Scientist: Which surface does this minibinder cover on the heat shock protein Hsp20 from Pyrobaculum?

The target sequence is MEEIKKMIEELSRSFQKMVEDLKKEYRLSEEGEEVKVEIDMPGLEPSDIALSVTKDGTGIRAEGSRGDRRYSKFIRLPVKIDPSTVSALYRNGVLIITAKKVKEEEIRIPVRG

The starting binder is SEKVMRKLVAFLKREGAKLRKRLLQAIRDYRQSPMDPEEGIRQLLQFVKDGIAELERLVEAELAKLEAEEAAENAS

This is the structural model for those sequences.
Amino acid sequence: MEEIKKMIEELSRSFQKMVEDLKKEYRLSEEGEEVKVEIDMPGLEPSDIALSVTKDGTGIRAEGSRGDRRYSKFIRLPVKIDPSTVSALYRNGVLIITAKKVKEEEIRIPVRG
Amino acid sequence: SEKVMRKLVAFLKREGAKLRKRLLQAIRDYRQSPMDPEEGIRQLLQFVKDGIAELERLVEAELAKLEAEEAAENAS
């Protein structure tokens, strides 16, 4: 029974590590009016990557494949971004996405006397 | 017994492989999900915890089954 318990504990640790490593597959940061997303997608060429942003600016979908490598990731953003400001750079196996946050504007309503 | 333990190890390897396959599918679904990644990770960790707990229960049940089978064989 000790051998069996050890095997189960090792399997549990292995599975937990597989899940914890998913935290490292992308990074999201906000600085000022910009949002930056970095996604680890090693072993691709830029032409292998399909990147899209939802029309409402709340989500990013990145997909890519080459040979046996396959990446598919949807990232829900903590803020809305302006899709027209999105830029992307693939460098050193990392897809780097930047965009500007949508600014909430107030419209002044004149008060007549 | 050693025979029961060998069968139990084989059983654990088979059920562990099934759980691994289910986890890989859950990870694939997570990667394509519009869910908040932090919540998705939390759900995957819970999936692992629940799957391991179920695997432990399956191993205990299989041990009881194998011991009963061995006792029946020895009685005949």

Colleague: Its two helices lie along a largely hydrophobic face of a target helix, running from Ile4 through Phe15 to Leu22. The turn between them reaches the target's strands near Lys73 and Phe74. All structures and binding effects here are computed, and only experiments could confirm them. Each variant is compared with the template, the best design so far.

Scientist: What about asparagine in place of the binder's Leu19, which touches target Phe15, with glutamine in place of Glu56, which touches target Ile8?

Colleague: The variant scores about level with the template. Both new residues keep those partners, and binder Ile52 also reaches Phe15. Several binder side chains share that ring, which may make Leu19 dispensable.

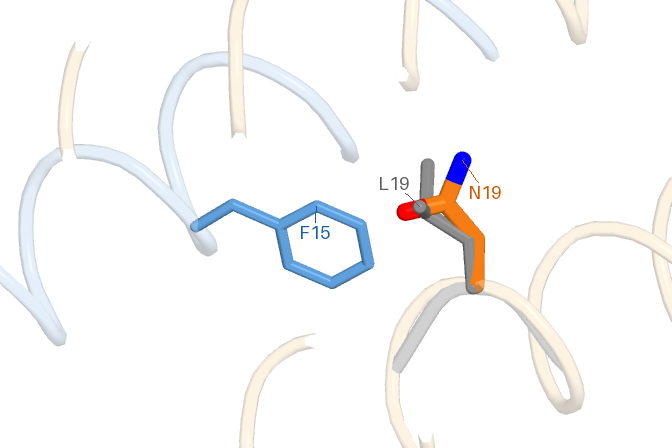
Asparagine (orange) in place of Leu19 (gray), beside target Phe15 (blue). Throughout, dashed lines are the polar contacts of just the one model drawn; the text goes by what most predictions agree on, which may be fewer bonds.

Scientist: Binder Ile41 rests against target Val19, Leu22 and Lys23. What does threonine in its place do?

Colleague: Predicted binding hardly changes, so the template stays. The smaller threonine keeps only Lys23, while binder Leu45 picks up target Gln16. Other binder residues cover Val19 and Leu22, perhaps cushioning the loss.

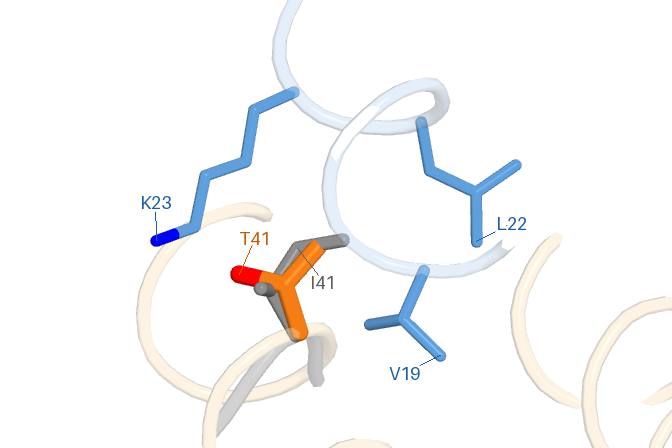
Threonine in place of Ile41, with target Val19, Leu22 and Lys23.

Scientist: And phenylalanine in place of Leu8, with alanine in place of Arg31? The leucine touches target Ile4. The arginine forms a salt bridge with target Glu25, leans on Lys73 and shares a backbone hydrogen bond with Phe74.

Colleague: This variant is predicted to bind far worse. No reliable bound arrangement emerges. Alanine cannot make the salt bridge, but either replacement could be responsible.

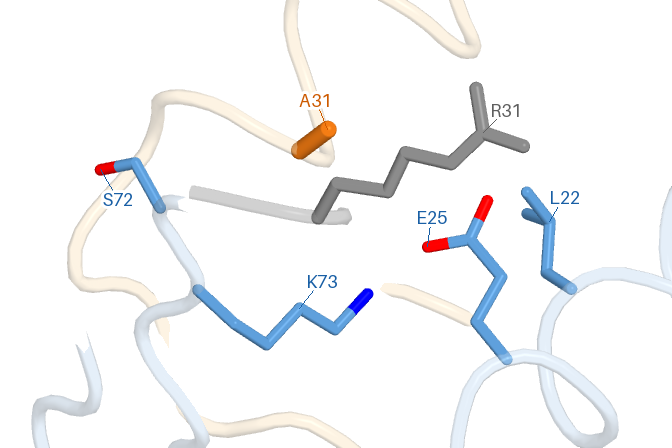
Alanine in place of Arg31, with target Leu22, Glu25, Ser72 and Lys73.

Scientist: Suppose lysine goes in place of Leu8, beside target Ile4, and glutamine in place of Leu55, which grazes target Leu11?

Colleague: The predicted effect is strongly negative. Lys8 finds no stable partner, Gln55 still grazes Leu11, and the binder shifts, giving up some packing on target Met7, Ile8 and Phe15. Making two leucines polar may loosen the hydrophobic face, though their effects cannot be separated.

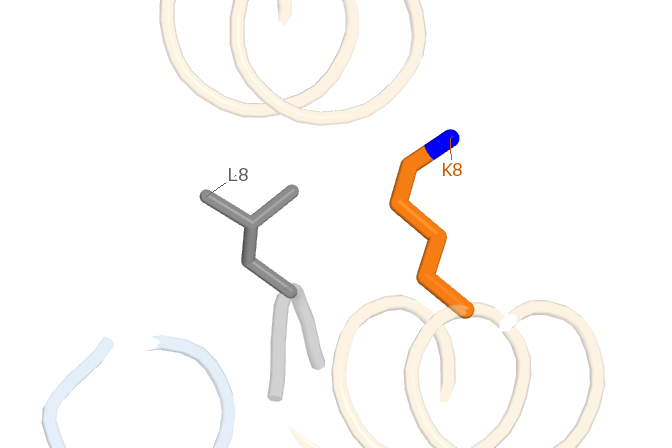
Lysine in place of the binder's Leu8.

Scientist: How about phenylalanine in place of Val9, which touches target Met7, plus asparagine in place of Arg31, the partner of target Glu25?

Colleague: It scores much like the template. Phe9 spreads across target Glu3, Ile4 and Met7, while Asn31 only brushes Glu25 and Arg76. Extra packing may offset the lost salt bridge, or that bridge may matter little in this template.

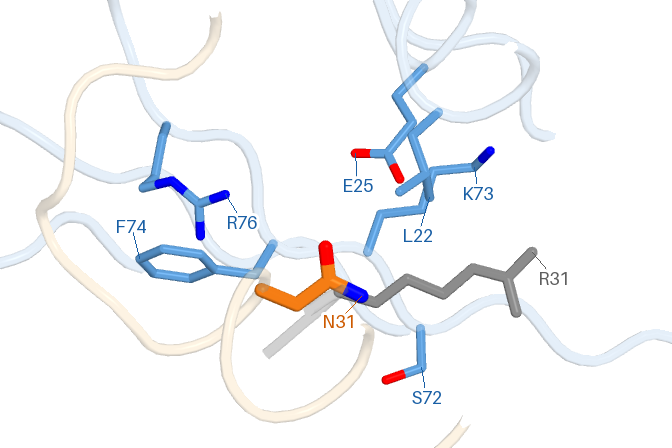
Asparagine in place of Arg31, with target residues including Glu25 and Arg76.

Scientist: What happens with methionine in place of Leu8, against target Ile4, and aspartate in place of Glu70, which has no lasting target contact?

Colleague: The pair is predicted to boost binding greatly, and this variant becomes the template. Met8 still touches Ile4, and Asp70 stays unengaged. The contacts change around the turn: binder Arg31 moves its backbone hydrogen bond from target Phe74 to Ser72, binder Gln32 meets target Arg70, and binder Asp36 forms a salt bridge with target Arg76. A better seated turn may explain the gain, but neither replacement can be credited alone.

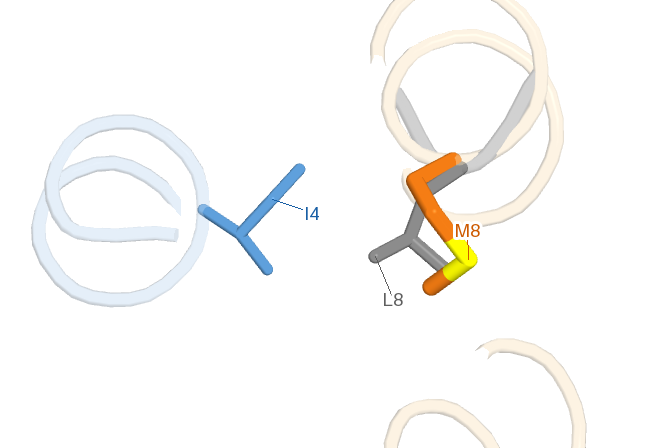
Methionine in place of Leu8, beside target Ile4.

Scientist: Binder Leu12 nestles among target Ile4, Met7 and Ile8. How does tyrosine fare in its place?

Colleague: It scores below the new template. Tyr12 keeps those partners, adds target Leu11 and hydrogen bonds to the backbone of Met7. However, binder Val9 and Lys13 lose Met7, so the larger ring may disturb its neighbours' fit.

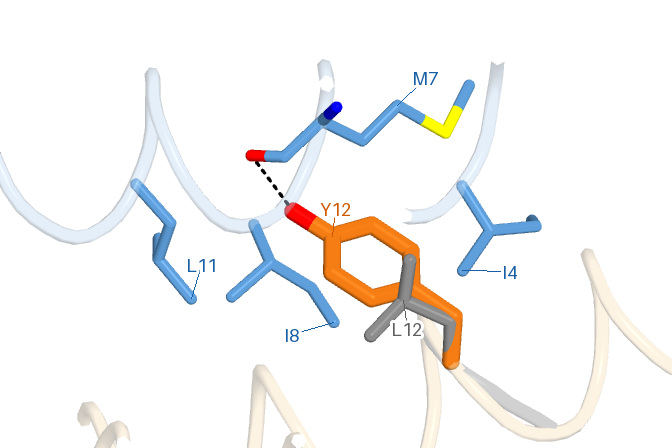
Tyrosine in place of Leu12, among target Ile4, Met7, Ile8 and Leu11.

Scientist: Take asparagine in place of Met8 and phenylalanine in place of Leu44. The old residues touch target Ile4 and Val19, respectively.

Colleague: Together they are expected to hurt badly. The binder has no dependable modelled placement, so contacts offer no explanation. Lost packing at position 8 and crowding at position 44 are both possible.

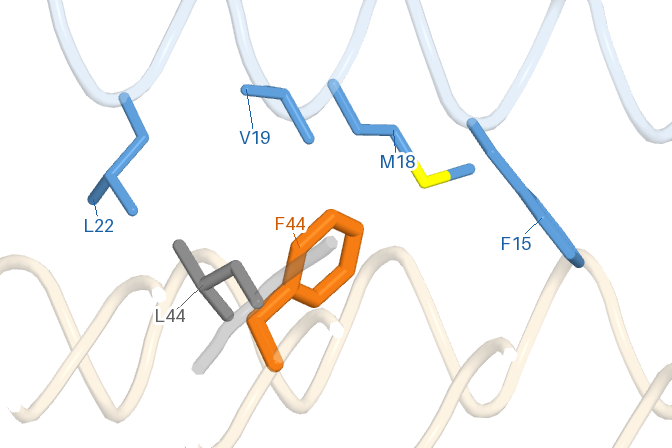
Phenylalanine in place of Leu44, with target Phe15, Met18, Val19 and Leu22.

Scientist: What of leucine in place of both Val9 and Arg31? The valine touches target Met7, while the arginine pairs with target Glu25 and has backbone hydrogen bonds with Ser72 and Lys73.

Colleague: That variant is predicted to bind much worse. Leu9 touches target Ile4 and Met7, but Leu31 merely skims Phe74. The binder also loses the Gln32 contact with target Arg70 and the Asp36 bridge to target Arg76, suggesting that the trouble lies at the turn.

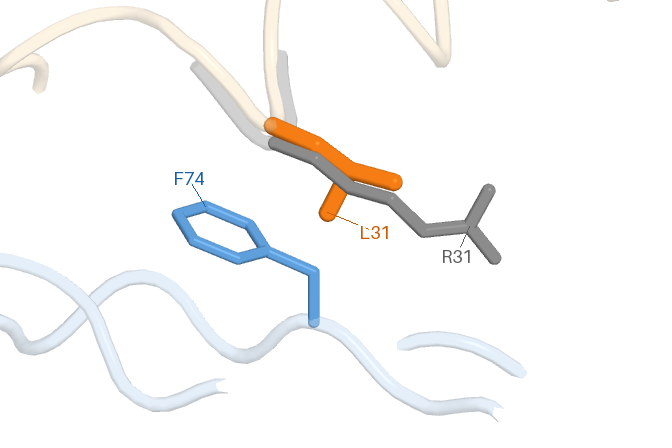
Leucine in place of Arg31, near target Phe74.

Scientist: Binder Tyr30 lies against target Leu22 and Lys73, with a backbone hydrogen bond to the latter. And with histidine in its place?

Colleague: The replacement is predicted to diminish binding. His30 scarcely reaches Leu22 and loses Lys73, as does binder Pro37. The smaller ring probably spans the gap between the target's helix and strand less well.

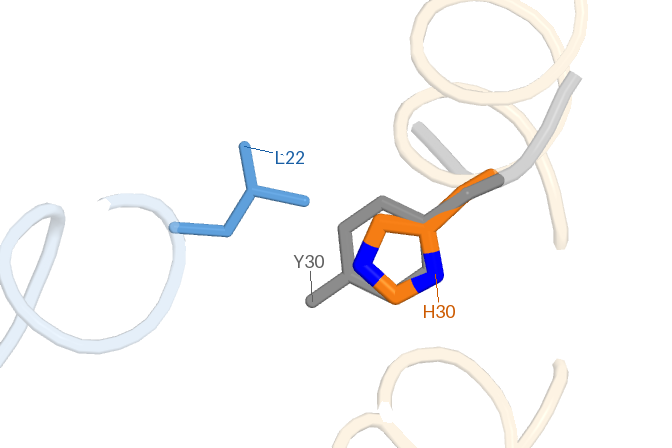
Histidine in place of Tyr30, near target Leu22.

Scientist: What about threonine in place of Ile52, which sits against target Ser12?

Colleague: The predicted effect is roughly neutral. Thr52 keeps that contact, plausibly because a small polar side chain suits serine. Some contacts elsewhere disappear, including the bridge from binder Asp36 to target Arg76, so that bridge seems inessential on its own.

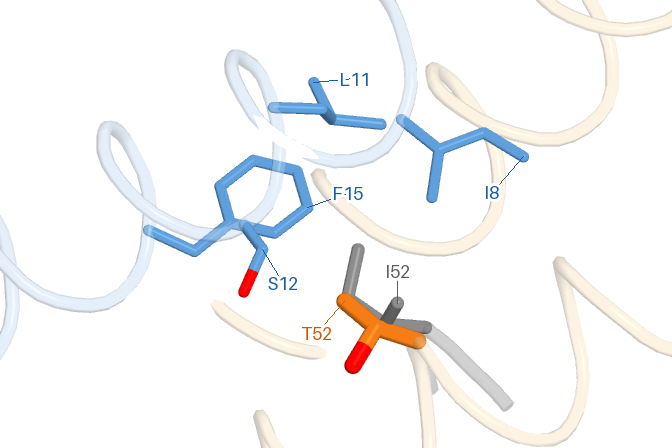
Threonine in place of Ile52, with target Ile8, Leu11, Ser12 and Phe15.

Scientist: And lysine in place of Gln46, which has no regular partner on the target?

Colleague: It is expected to hurt. Lys46 has no regular partner either, and the contacts do not explain the decline.

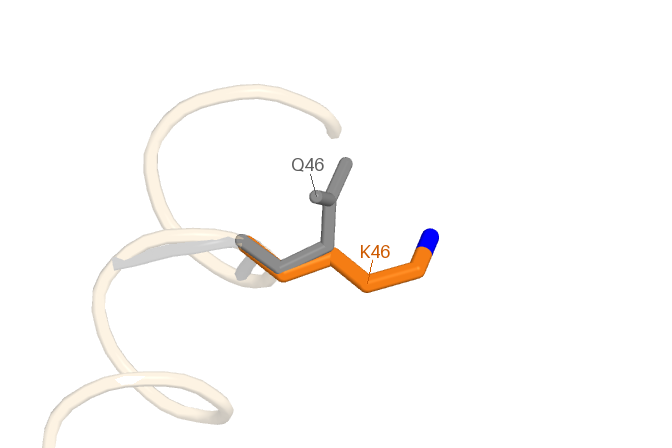
Lysine in place of the binder's Gln46.

Scientist: Pro37 begins the binder's second helix and touches target Tyr26, Lys73 and Ile75. What does alanine do in its place?

Colleague: This variant is predicted to bind better and becomes the template. Ala37 keeps Tyr26 and Lys73, and its backbone hydrogen bonds to that of target Phe74. Binder Ser33, Pro34 and Asp36 gain hydrogen bonds with target Ser72, Arg61 and Arg76, respectively. Unlike proline, alanine has a backbone NH to donate, which probably helps the turn settle against the strand.

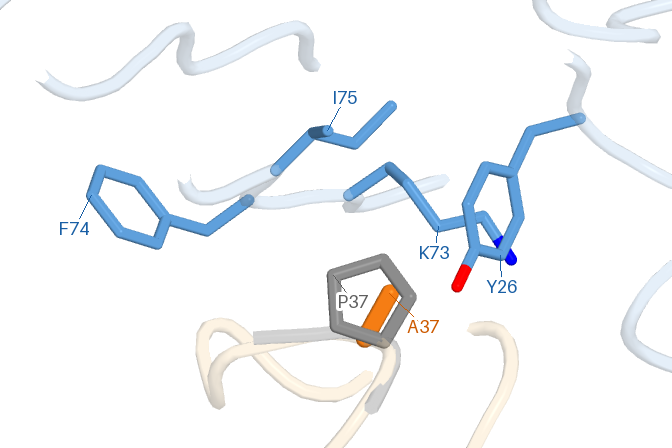
Alanine in place of Pro37, with target Tyr26, Lys73, Phe74 and Ile75.

Scientist: Binder Leu23 contacts target Phe15 and Met18. What if lysine stands in its place?

Colleague: The variant scores below the template. Lys23 retains Phe15, but both it and binder Leu24 lose Met18. Despite packing gained elsewhere, a charge is probably unwelcome on this oily patch.

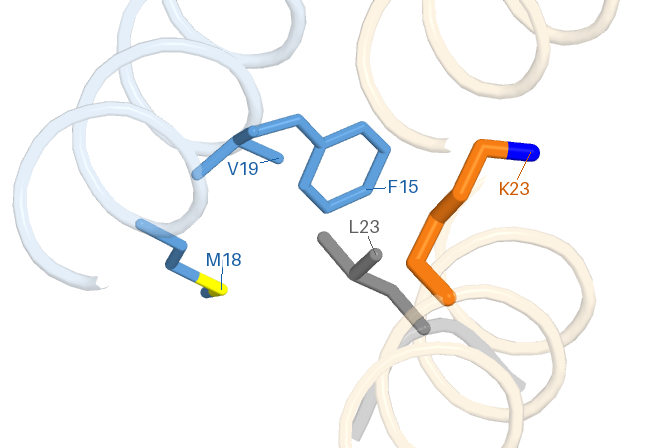
Lysine in place of Leu23, with target Phe15, Met18 and Val19.

Scientist: How about methionine in place of Arg31, by itself? Here the arginine bridges to target Glu25 and shares a backbone hydrogen bond with Ser72.

Colleague: It is predicted to diminish binding sharply. Met31 loses both interactions and makes a backbone hydrogen bond with target Arg76 instead, while binder Ala37 leaves target Lys73. This isolates arginine's value in the current template, where its charge and reach likely hold the turn in position.

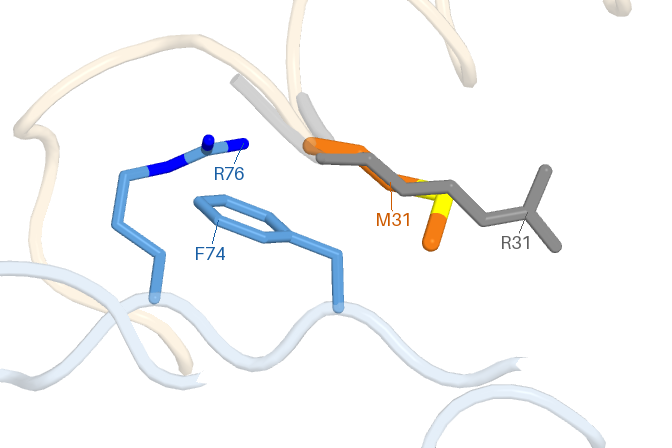
Methionine in place of Arg31, with target Phe74 and Arg76.

Scientist: And phenylalanine in place of Leu19, against target Phe15?

Colleague: Expected binding stays about the same. Phe19 keeps that contact, and added packing elsewhere, such as binder Leu12 on target Leu11, brings no clear benefit. An aromatic ring seems to offer nothing special here.

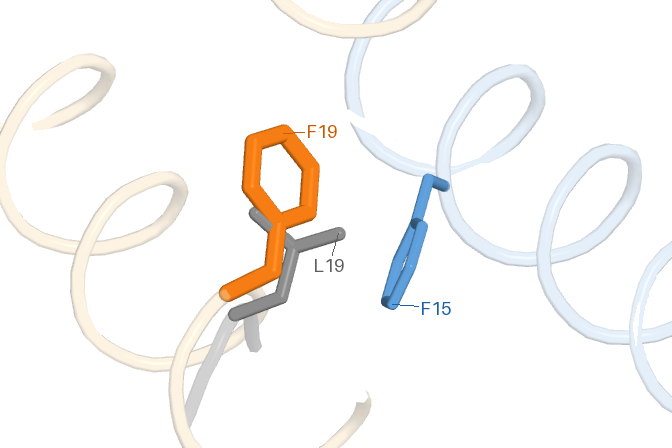
Phenylalanine in place of Leu19, beside target Phe15.

Scientist: What about glutamate in place of Met8, on target Ile4, with methionine in place of Leu19, on target Phe15?

Colleague: The variant scores on a par with the template, which is retained. Both contacts persist. Glutamate may lay its methylene groups against Ile4 while leaving its charge in water, so position 8 apparently need not be strictly hydrophobic.

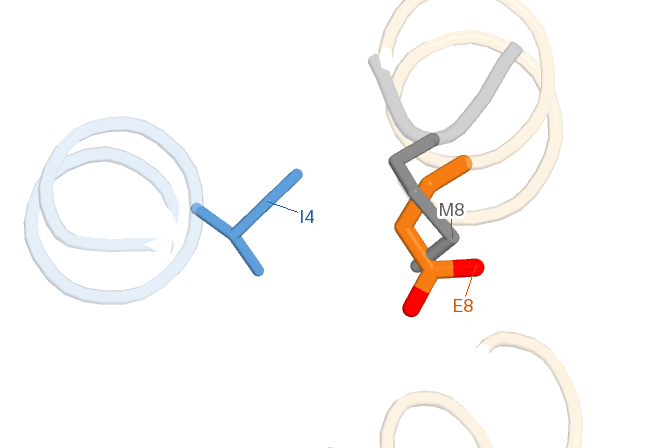
Glutamate in place of Met8, beside target Ile4.

Scientist: Which design comes out best overall?

Colleague: The one with methionine in place of Leu8, alanine in place of Pro37 and aspartate in place of Glu70. It is predicted to bind far better than the start, with a confidently modelled interface.

Its sequence is SEKVMRKMVAFLKREGAKLRKRLLQAIRDYRQSPMDAEEGIRQLLQFVKDGIAELERLVEAELAKLEAEDAAENAS

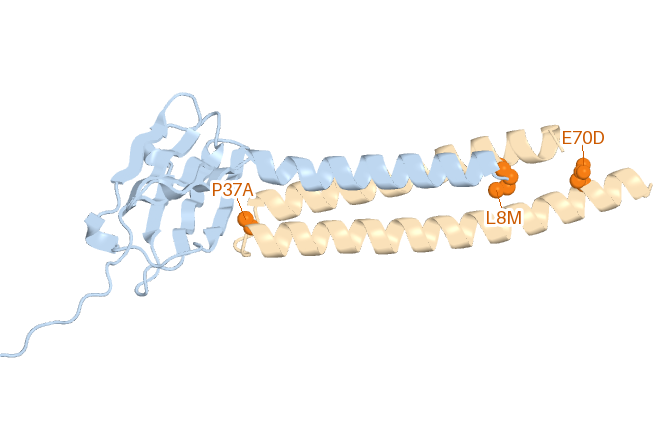
The final complex, with the target pale blue, the binder pale orange and the replaced side chains as orange spheres.

Scientist: So what does this target want from a binder?

Colleague: Along the target helix, the predictions favor hydrophobic cover: binder Leu12 against Ile4, Met7 and Ile8, and binder Leu23 against Phe15 and Met18. Tyrosine at 12 and lysine at 23 are best avoided. Binder position 19 accepts varied side chains, and 41 and 52 tolerate threonine. Methionine is the favored choice at 8, though all evidence there comes from paired replacements.

At the turn, the predictions favor a binder with tyrosine at 30 to span target Leu22 and Lys73, arginine at 31 to pair with target Glu25, and alanine at 37 to offer a backbone NH to target Phe74. They argue against histidine at 30, a hydrophobic residue at 31 and proline at 37.